The binder covers a helical surface of small ribosomal subunit protein bS20 from the Patescibacteria group, along with a neighbouring loop. This surface mixes hydrophobic side chains with serines, threonines and positively charged residues. Every structure and binding effect described here comes from computation rather than experiment.

Target sequence: MPITKSAKKALRQNKRRRQRNLRQLNAMREIIKKIRKLVDENKKAAEGEPRQGREEALKLLPQAYKVIDKTAKIGVIKRNNAARKKSRLTKLISRGSSETAPKQS

Starting nanobody: QVQLVESGGGLVQPGGSLRLSCAASGSSETFNLMGWYRQAPGEQRESVASMTSDLDPDYADSVKGRFTISRDNAKNTVALQMNSLKPEDTAVYYCHAFNVRDGRLDQYWGQGTQVTVSS

Modelled complex:
């Protein structure tokens, strides 16, 4: 049985949507993984050594929020899931010692 | 301008209790995170407890079961109930908050409040 033009178009659109969704999901997983790695490096620093990984993870946090929110916006994850991912990531970065000066401009 | 103001520090005997409070002024927005750090003389400032805006707490291992963090998002306040205090808890305690907004991270610190646990 031949496939109609409308059915072929639908199949192409579904494939593109799936590929876009996988790319977005992977981007989210990669930035979360990078931040977790930086936090793990911070935890392994010897006592008294500078803890640089937390500072670098903090610099990535705005980008991570943006990626997580976009992943929810396009429907790959639910909004509640996005909120929990941001919350857990934020708490993870906030653990441990900080040598940073507190002052903002 | 955002300002964090701590209160509730003091001198107590071992086994005693204190309640720290922190109020944020200059912003009506709910912070992504509010929490407490402490710093003893000659030591790095370390996290004690934190709470995200969804009211999910996190604690340092050294204070679990003794300290309780709570937060009021509408008033932009965070509190730390400290029970079973030990001399090792002696430190300046700092309120901390941060937000992520518009691709930017803004962090805020209070001036600190002294907590001294001594017989």
């Amino acid at each position: 049985m031949p496939i109609t033009k409308s059915a072929k178009k639908a199949l192409r659109q579904n494939k593109r949507r799936r590929q876009r969704n996988l790319r977005q999901l992977n981007a989210m997983r990669e930035i979360i993984k990078k931040i977790r790695k930086l936090v793990d490096e911070n935890k392994k620093a010897a006592e008294g050594e500078p803890r640089q990984g937390r500072e670098e993870a903090l610099k990535l946090l705005p980008q991570a929020y943006k990626v997580i929110d976009k992943t929810a916006k396009i429907g790959v994850i639910k909004r509640n899931n996005a909120a929990r991912k941001k919350s857990r990531l934020t708490k993870l970065i906030s653990r441990g010692s900080s040598e940073t000066a507190p002052k903002q401009s | 301008q955002v300002q964090l103001v701590e209160s509730g520090g003091g001198l107590v005997q071992p086994g005693g209790s204190l309640r720290l409070s922190c109020a944020a002024s200059g912003s009506s927005e709910t912070f992504n995170l509010m929490g407490w750090y402490r710093q003893a003389p000659g030591e790095q400032r370390e996290s004690v407890a934190s709470m995200t805006s969804d009211l999910d707490p996190d604690y340092a291992d050294s204070v679990k079961g003794r300290f309780t963090i709570s937060r009021d998002n509408a008033k932009n306040t965070v509190a730390l109930q400290m029970n079973s205090l030990k001399p090792e808890d002696t430190a300046v305690y700092y309120c901390h908050a941060f937000n992520v907004r518009d691709g930017r991270l803004d962090q805020y610190w209070g001036q600190g409040t002294q907590v001294t646990v001594s017989s």

Numbering is sequential along each chain, not by an antibody scheme. Initially, the binder's CDR1 and CDR2 loops meet the target's helix around S87, T90 and K91, while CDR3 reaches target L61, P62 and Y65. The framework lies along target S94 to S98.

## Candidate 1: positions 52 and 59

With T to M at position 52 and Y to D at position 59, the nanobody is predicted to bind much more weakly. In CDR2, T52 hydrogen-bonds to target S87 and rests against T90 and K91, whereas Y59 has no stable contact. The variant cannot be placed reliably. Losing threonine's hydroxyl may matter, but the mutations cannot be separated.

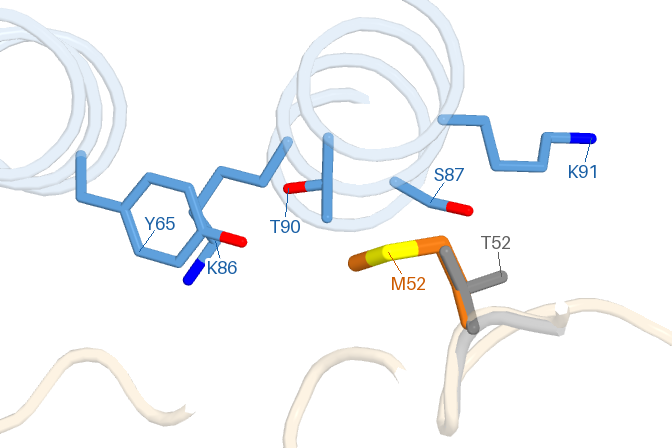
T to M at position 52, overlaid on the earlier pose near target S87, T90 and K91, with the old side chain gray, the new orange and target residues blue. The close-ups each come from a single predicted structure, whose polar contacts are dashed; the text goes by what most predictions agree on, which may be fewer bonds.

## Candidate 2: position 52

T to P at position 52 is predicted to weaken binding. Proline lacks a hydroxyl and retains only the contact with target K91. Binder L55 now meets target S87, but binder D56 loses its salt bridge to K91. Threonine plausibly helps seat CDR2.

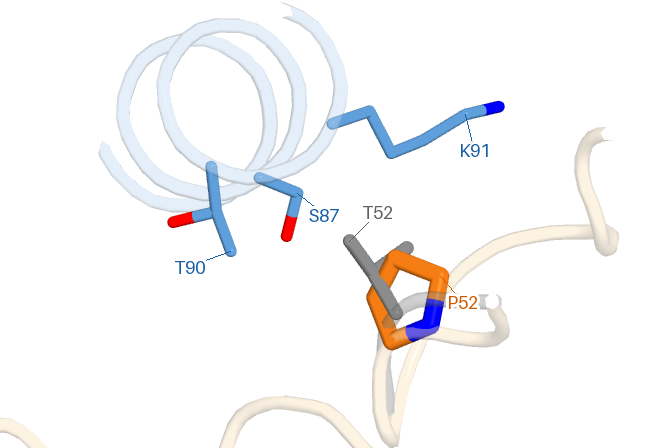
T to P at position 52, with target S87, T90 and K91.

## Candidate 3: position 33

L to R at position 33 makes binding far less likely, by the model. This CDR1 leucine nestles against target T90, K91 and S94; with arginine, no dependable pose emerges. A long, positive side chain probably fits poorly beside K91.

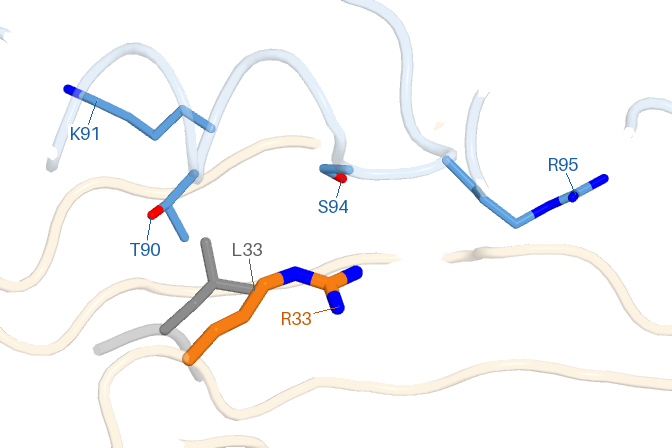
L to R at position 33, with target T90, K91, S94 and R95.

## Candidate 4: positions 56 and 58

Together, D to N at position 56 and D to G at position 58 are predicted to weaken binding greatly. These CDR2 aspartates form salt bridges with target K91 and R95, respectively. Both charges disappear, and the pose becomes uncertain. Either loss could be responsible.

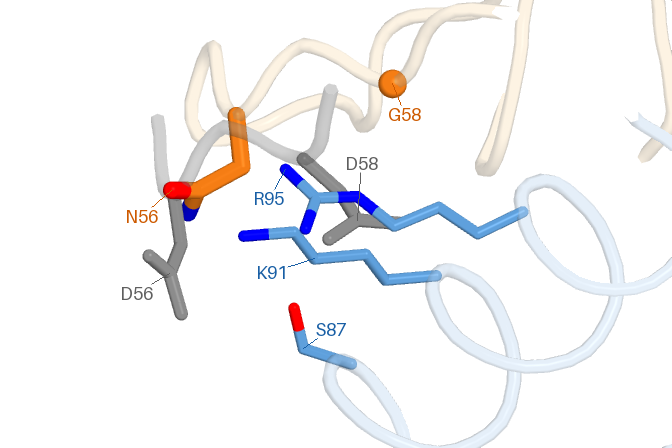
D to N at position 56 and D to G at position 58, with target K91 and R95.

## Candidate 5: positions 99 and 107

Carrying N to V at position 99 and Q to E at position 107, this candidate is predicted to bind more tightly and becomes the running best. In CDR3, residue 107 trades a backbone hydrogen bond to target Q104 for a salt bridge with R54, which also gains a hydrogen bond from binder H96. Neither residue at 99 contacts the target consistently. Charge pairing is a plausible explanation, though it is not isolated.

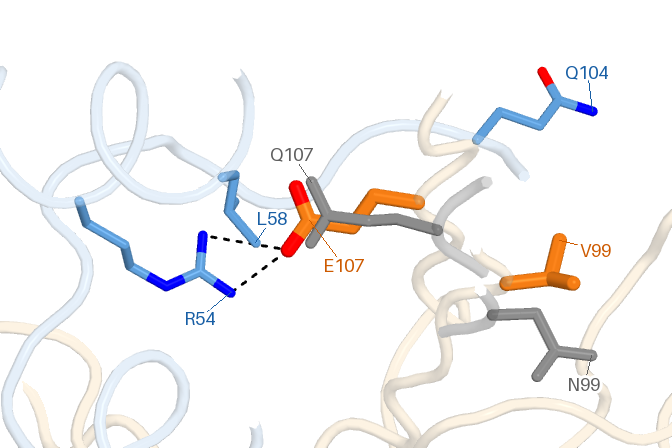
Q to E at position 107 and N to V at position 99, with target R54, L58 and Q104.

## Candidate 6: position 56

D to S at position 56 is predicted to strengthen binding, and joins the running best. A hydrogen bond to target K91 replaces the salt bridge. Charge appears dispensable here, perhaps because a small hydroxyl engages lysine at a lower cost in shed water.

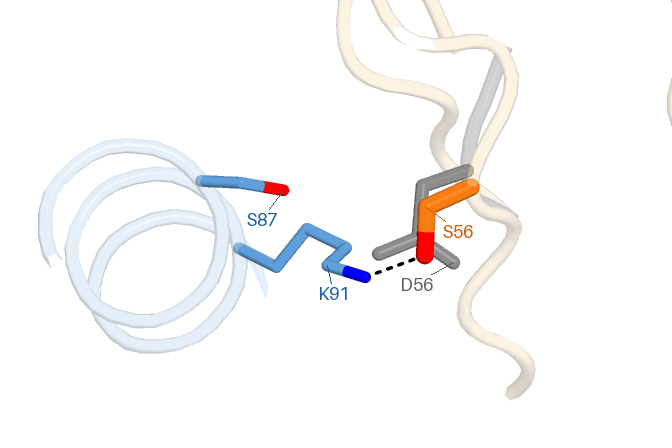
D to S at position 56, with target S87 and K91.

## Candidate 7: positions 98 and 106

F to I at position 98 and D to S at position 106 make binding more likely, by the model, and both are carried forward. In CDR3, phenylalanine presses against target L58, L61 and T90; isoleucine only grazes L58, T90 and S94. Position 106 makes no lasting contact either way. New contacts link binder Y37 to target S98, binder S56's backbone to target K91, and binder V100 to target L61. Less bulk may let neighbours settle, but neither mutation is tested alone.

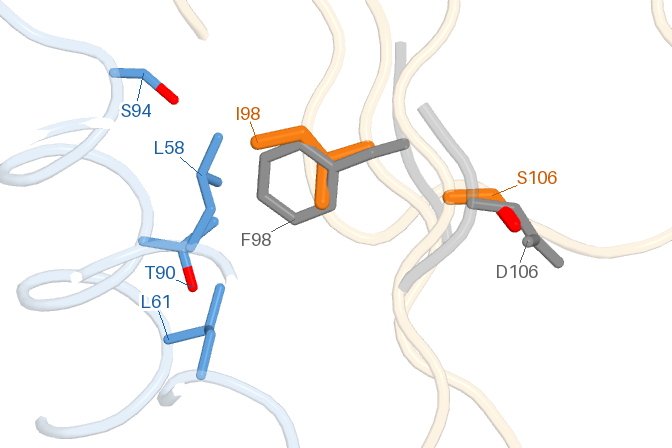
F to I at position 98 and D to S at position 106, with target L58, L61, T90 and S94.

## Candidate 8: positions 32 and 98

Combining N to P at position 32 with I to V at position 98 gives a nanobody predicted to bind far more weakly. CDR1 residue 32 brushes target Y65 either way, while valine loses isoleucine's light contacts. Hydrogen bonds from binder S47 to target S94 and binder H96 to target R54 vanish. Proline may distort its loop, or valine may be too short.

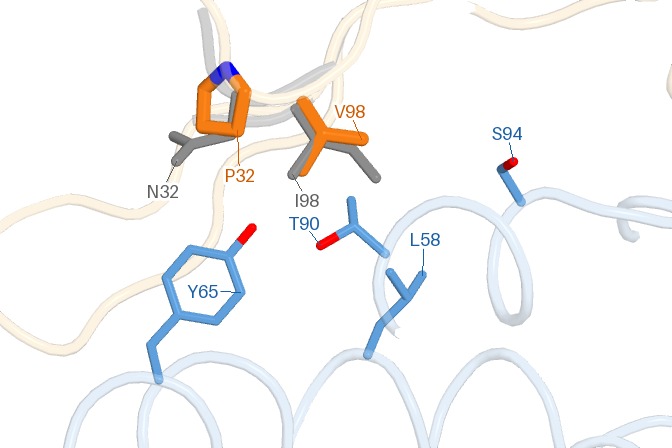
N to P at position 32 and I to V at position 98, with target L58, Y65, T90 and S94.

## Candidate 9: position 33

With L to N at position 33, binding is less likely, by the model. Asparagine keeps target T90 and hydrogen-bonds to S94, but leaves K91, which also loses its bond to binder S56's backbone. The new polar contact apparently cannot replace leucine's hydrophobic fit.

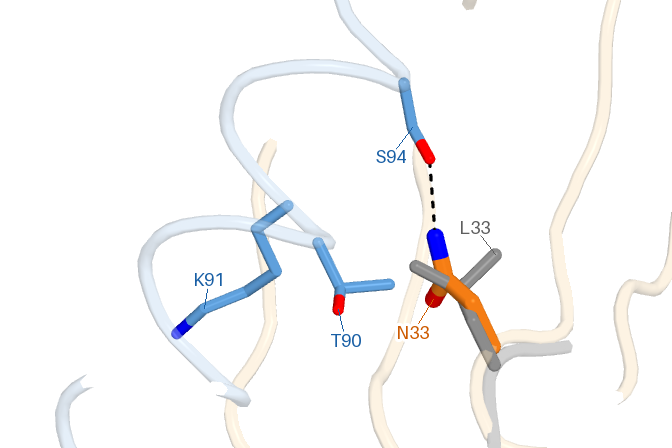
L to N at position 33, with target T90, K91 and S94.

## Candidate 10: positions 100 and 105

V to P at position 100 and L to Y at position 105 are predicted to weaken binding. In CDR3, proline gives up valine's contacts with target L61, P62 and Y65. Tyrosine keeps L61 and P62 but loses L58, which binder I98 and E107 now lean on. Poorer coverage of this hydrophobic patch may explain the combined effect.

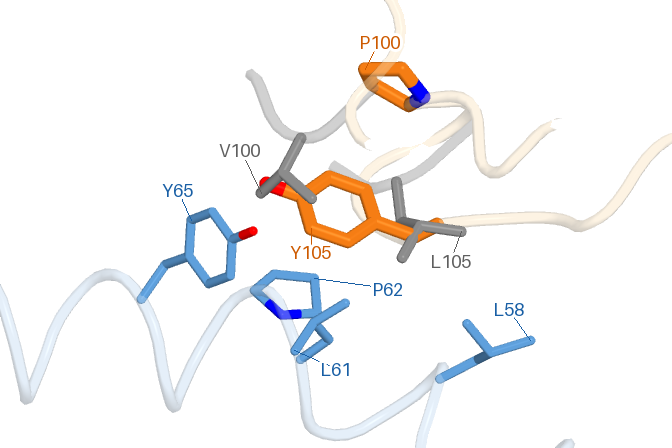
V to P at position 100 and L to Y at position 105, with target L58, L61, P62 and Y65.

## Candidate 11: position 105

L to N at position 105 leaves predicted binding about the same, and is not adopted. Asparagine loses target L61, keeps L58 and P62, and hydrogen-bonds to L58's backbone. That bond may offset the lost hydrophobic contact.

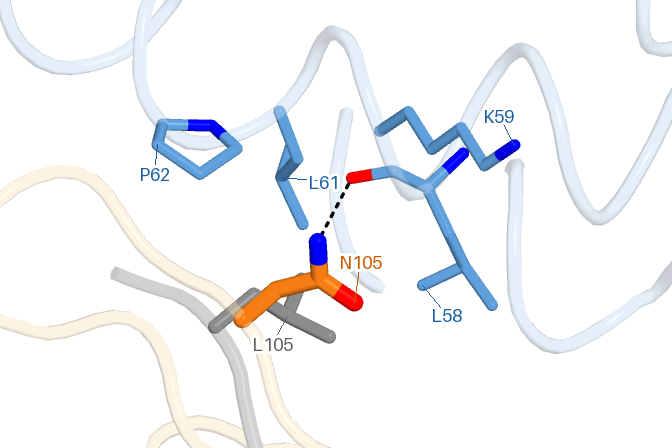
L to N at position 105, with target L58, L61 and P62.

## Candidate 12: positions 56 and 58

After S to H at position 56 and D to I at position 58, binding is much less likely, by the model. S56 hydrogen-bonds to target K91 and D58 pairs with target R95; without them, the placement is unreliable. As in candidate 4, removing D58 is a suspect, though histidine's bulk could also interfere.

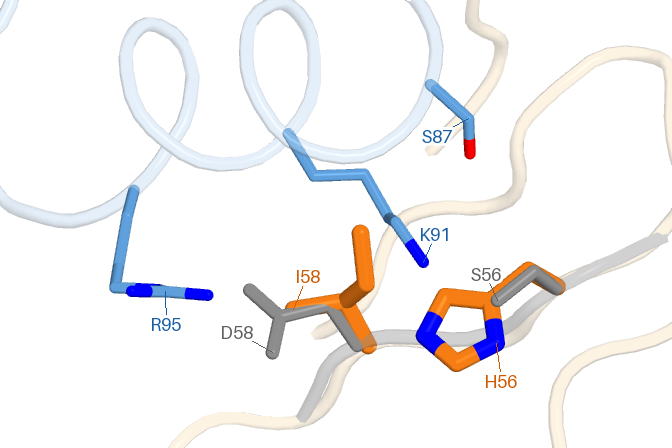
S to H at position 56 and D to I at position 58, overlaid on the earlier pose near target K91 and R95.

## Candidate 13: position 33

Given L to V at position 33, the nanobody is predicted to bind more weakly. Valine retains target T90 but loses K91 and S94, and binder S56's backbone bond to K91 goes too. Reach seems to matter alongside hydrophobicity.

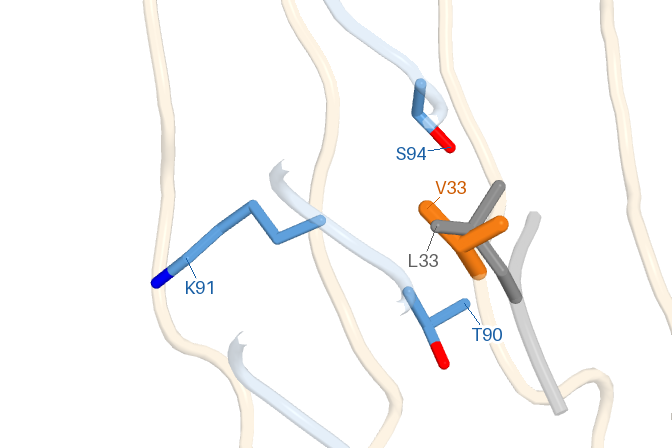
L to V at position 33, with target T90, K91 and S94.

## Candidate 14: positions 33 and 103

L to F at position 33 with G to N at position 103 is predicted to weaken binding sharply. Phenylalanine keeps all of leucine's partners. In CDR3, glycine skims target P62, and asparagine skims P62 and K66. Hydrogen bonds from binder Y37 to target R54 and binder S47 to target S94 disappear. The ring may displace the framework, or the loop may need glycine's flexibility.

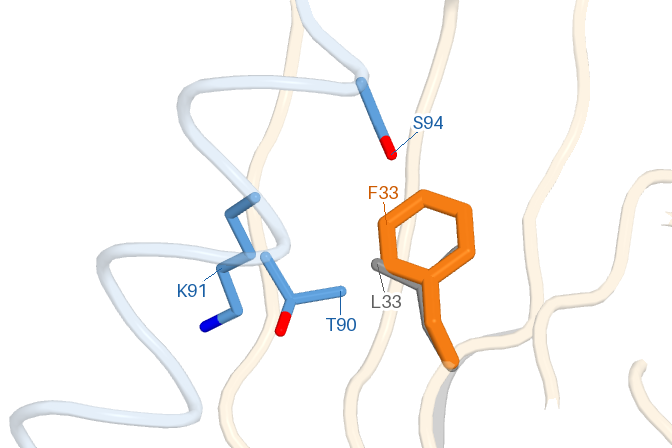
L to F at position 33, with target T90, K91 and S94.

## Candidate 15: positions 33 and 105

Pairing L to V at position 33 with L to I at position 105 yields a candidate predicted to bind much more weakly. Valine again reaches only target T90, while isoleucine preserves contact with L58, L61 and P62. The drop exceeds that for valine alone, suggesting an added cost from isoleucine that the contacts do not explain.

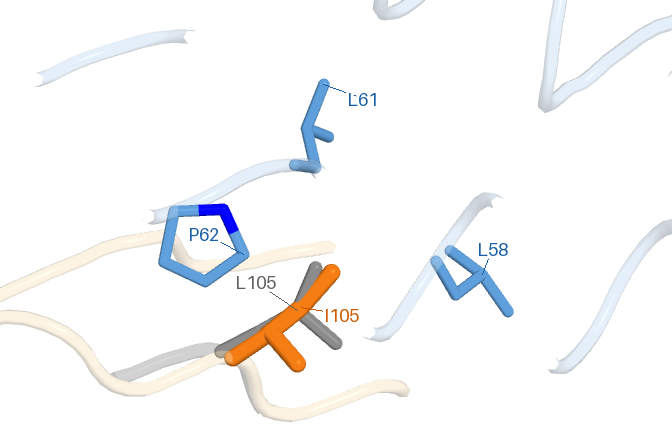
L to I at position 105, with target L58, L61 and P62.

## Candidate 16: positions 105 and 107

With L to S at position 105 and E to D at position 107, predicted binding is essentially unchanged, so the running best stands. Serine loses target L61 but hydrogen-bonds to L58's backbone. Aspartate preserves the salt bridge to target R54, touches L58 and no longer lies close to the like-charged E55. Binder Y37 loses its bond to R54. Gains and losses may cancel.

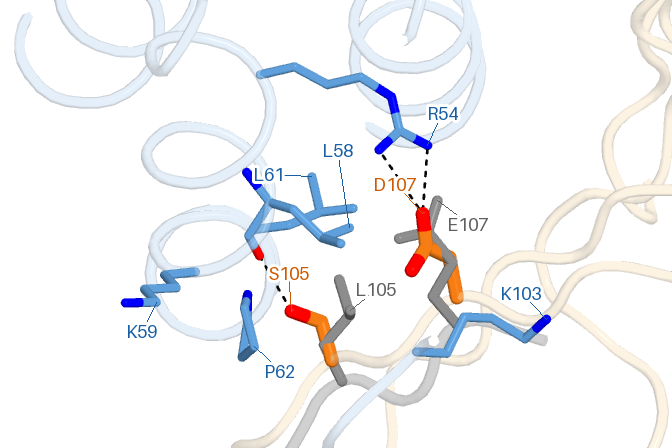
L to S at position 105 and E to D at position 107, with target R54, L58, L61 and P62.

## Candidate 17: positions 50 and 54

S to Y at position 50 and D to N at position 54 make binding far less likely, by the model. In CDR2, serine scarcely meets target K91, whereas tyrosine lies against K91, S94 and R95 and hydrogen-bonds to their stretch of backbone. Asparagine loses aspartate's hydrogen bond to target S87. Bonds from binder S47 to target S94, binder S56's backbone to target K91, and binder H96 to target R54 also go. Crowding or the weakened S87 contact may outweigh tyrosine's additions.

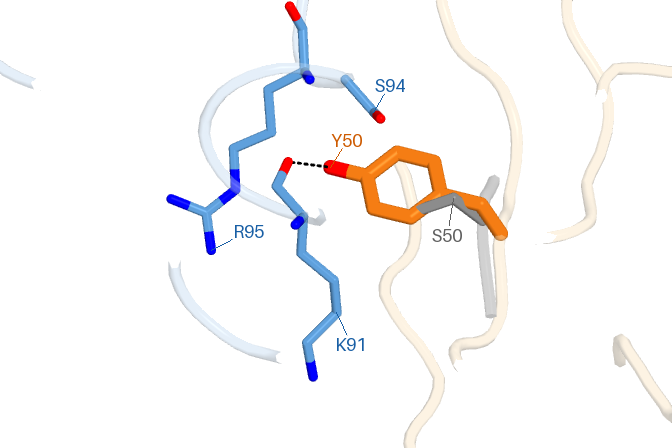
S to Y at position 50, with target K91, S94 and R95.

## What this target wants

The best design overall is candidate 7, which carries S56, I98, V99, S106 and E107 and is predicted to bind much more tightly than the starting nanobody.

Final sequence: QVQLVESGGGLVQPGGSLRLSCAASGSSETFNLMGWYRQAPGEQRESVASMTSDLSPDYADSVKGRFTISRDNAKNTVALQMNSLKPEDTAVYYCHAIVVRDGRLSEYWGQGTQVTVSS

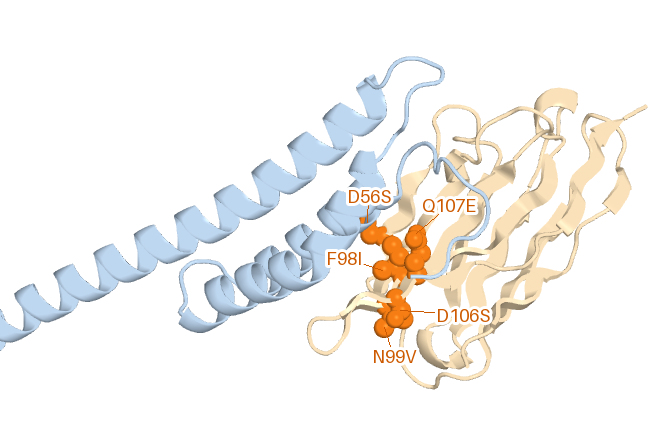
The final complex, with the target pale blue, the binder pale orange and side chains that differ from the start as orange spheres.

The predictions favor binder L33 against target T90, K91 and S94, and binder T52 bonded to target S87. Target K91 suits a small hydroxyl at binder position 56. With evidence only from paired mutations, they also favor acids at binder positions 54, 58 and 107, facing target S87, R95 and R54, and aliphatic I98 and V100 near the target's hydrophobic patch. Binder position 105 accepts leucine or a small polar residue that bonds to the target's backbone.

The modelled results argue against shorter, polar or positive replacements at binder position 33 and proline at 52. Less certainly, they discourage extra bulk at binder positions 33, 50 and 56. Framework hydrogen bonds from binder Y37 and S47 to target R54 and the S94 backbone are worth preserving, since several candidates with weaker predicted binding lose one or both.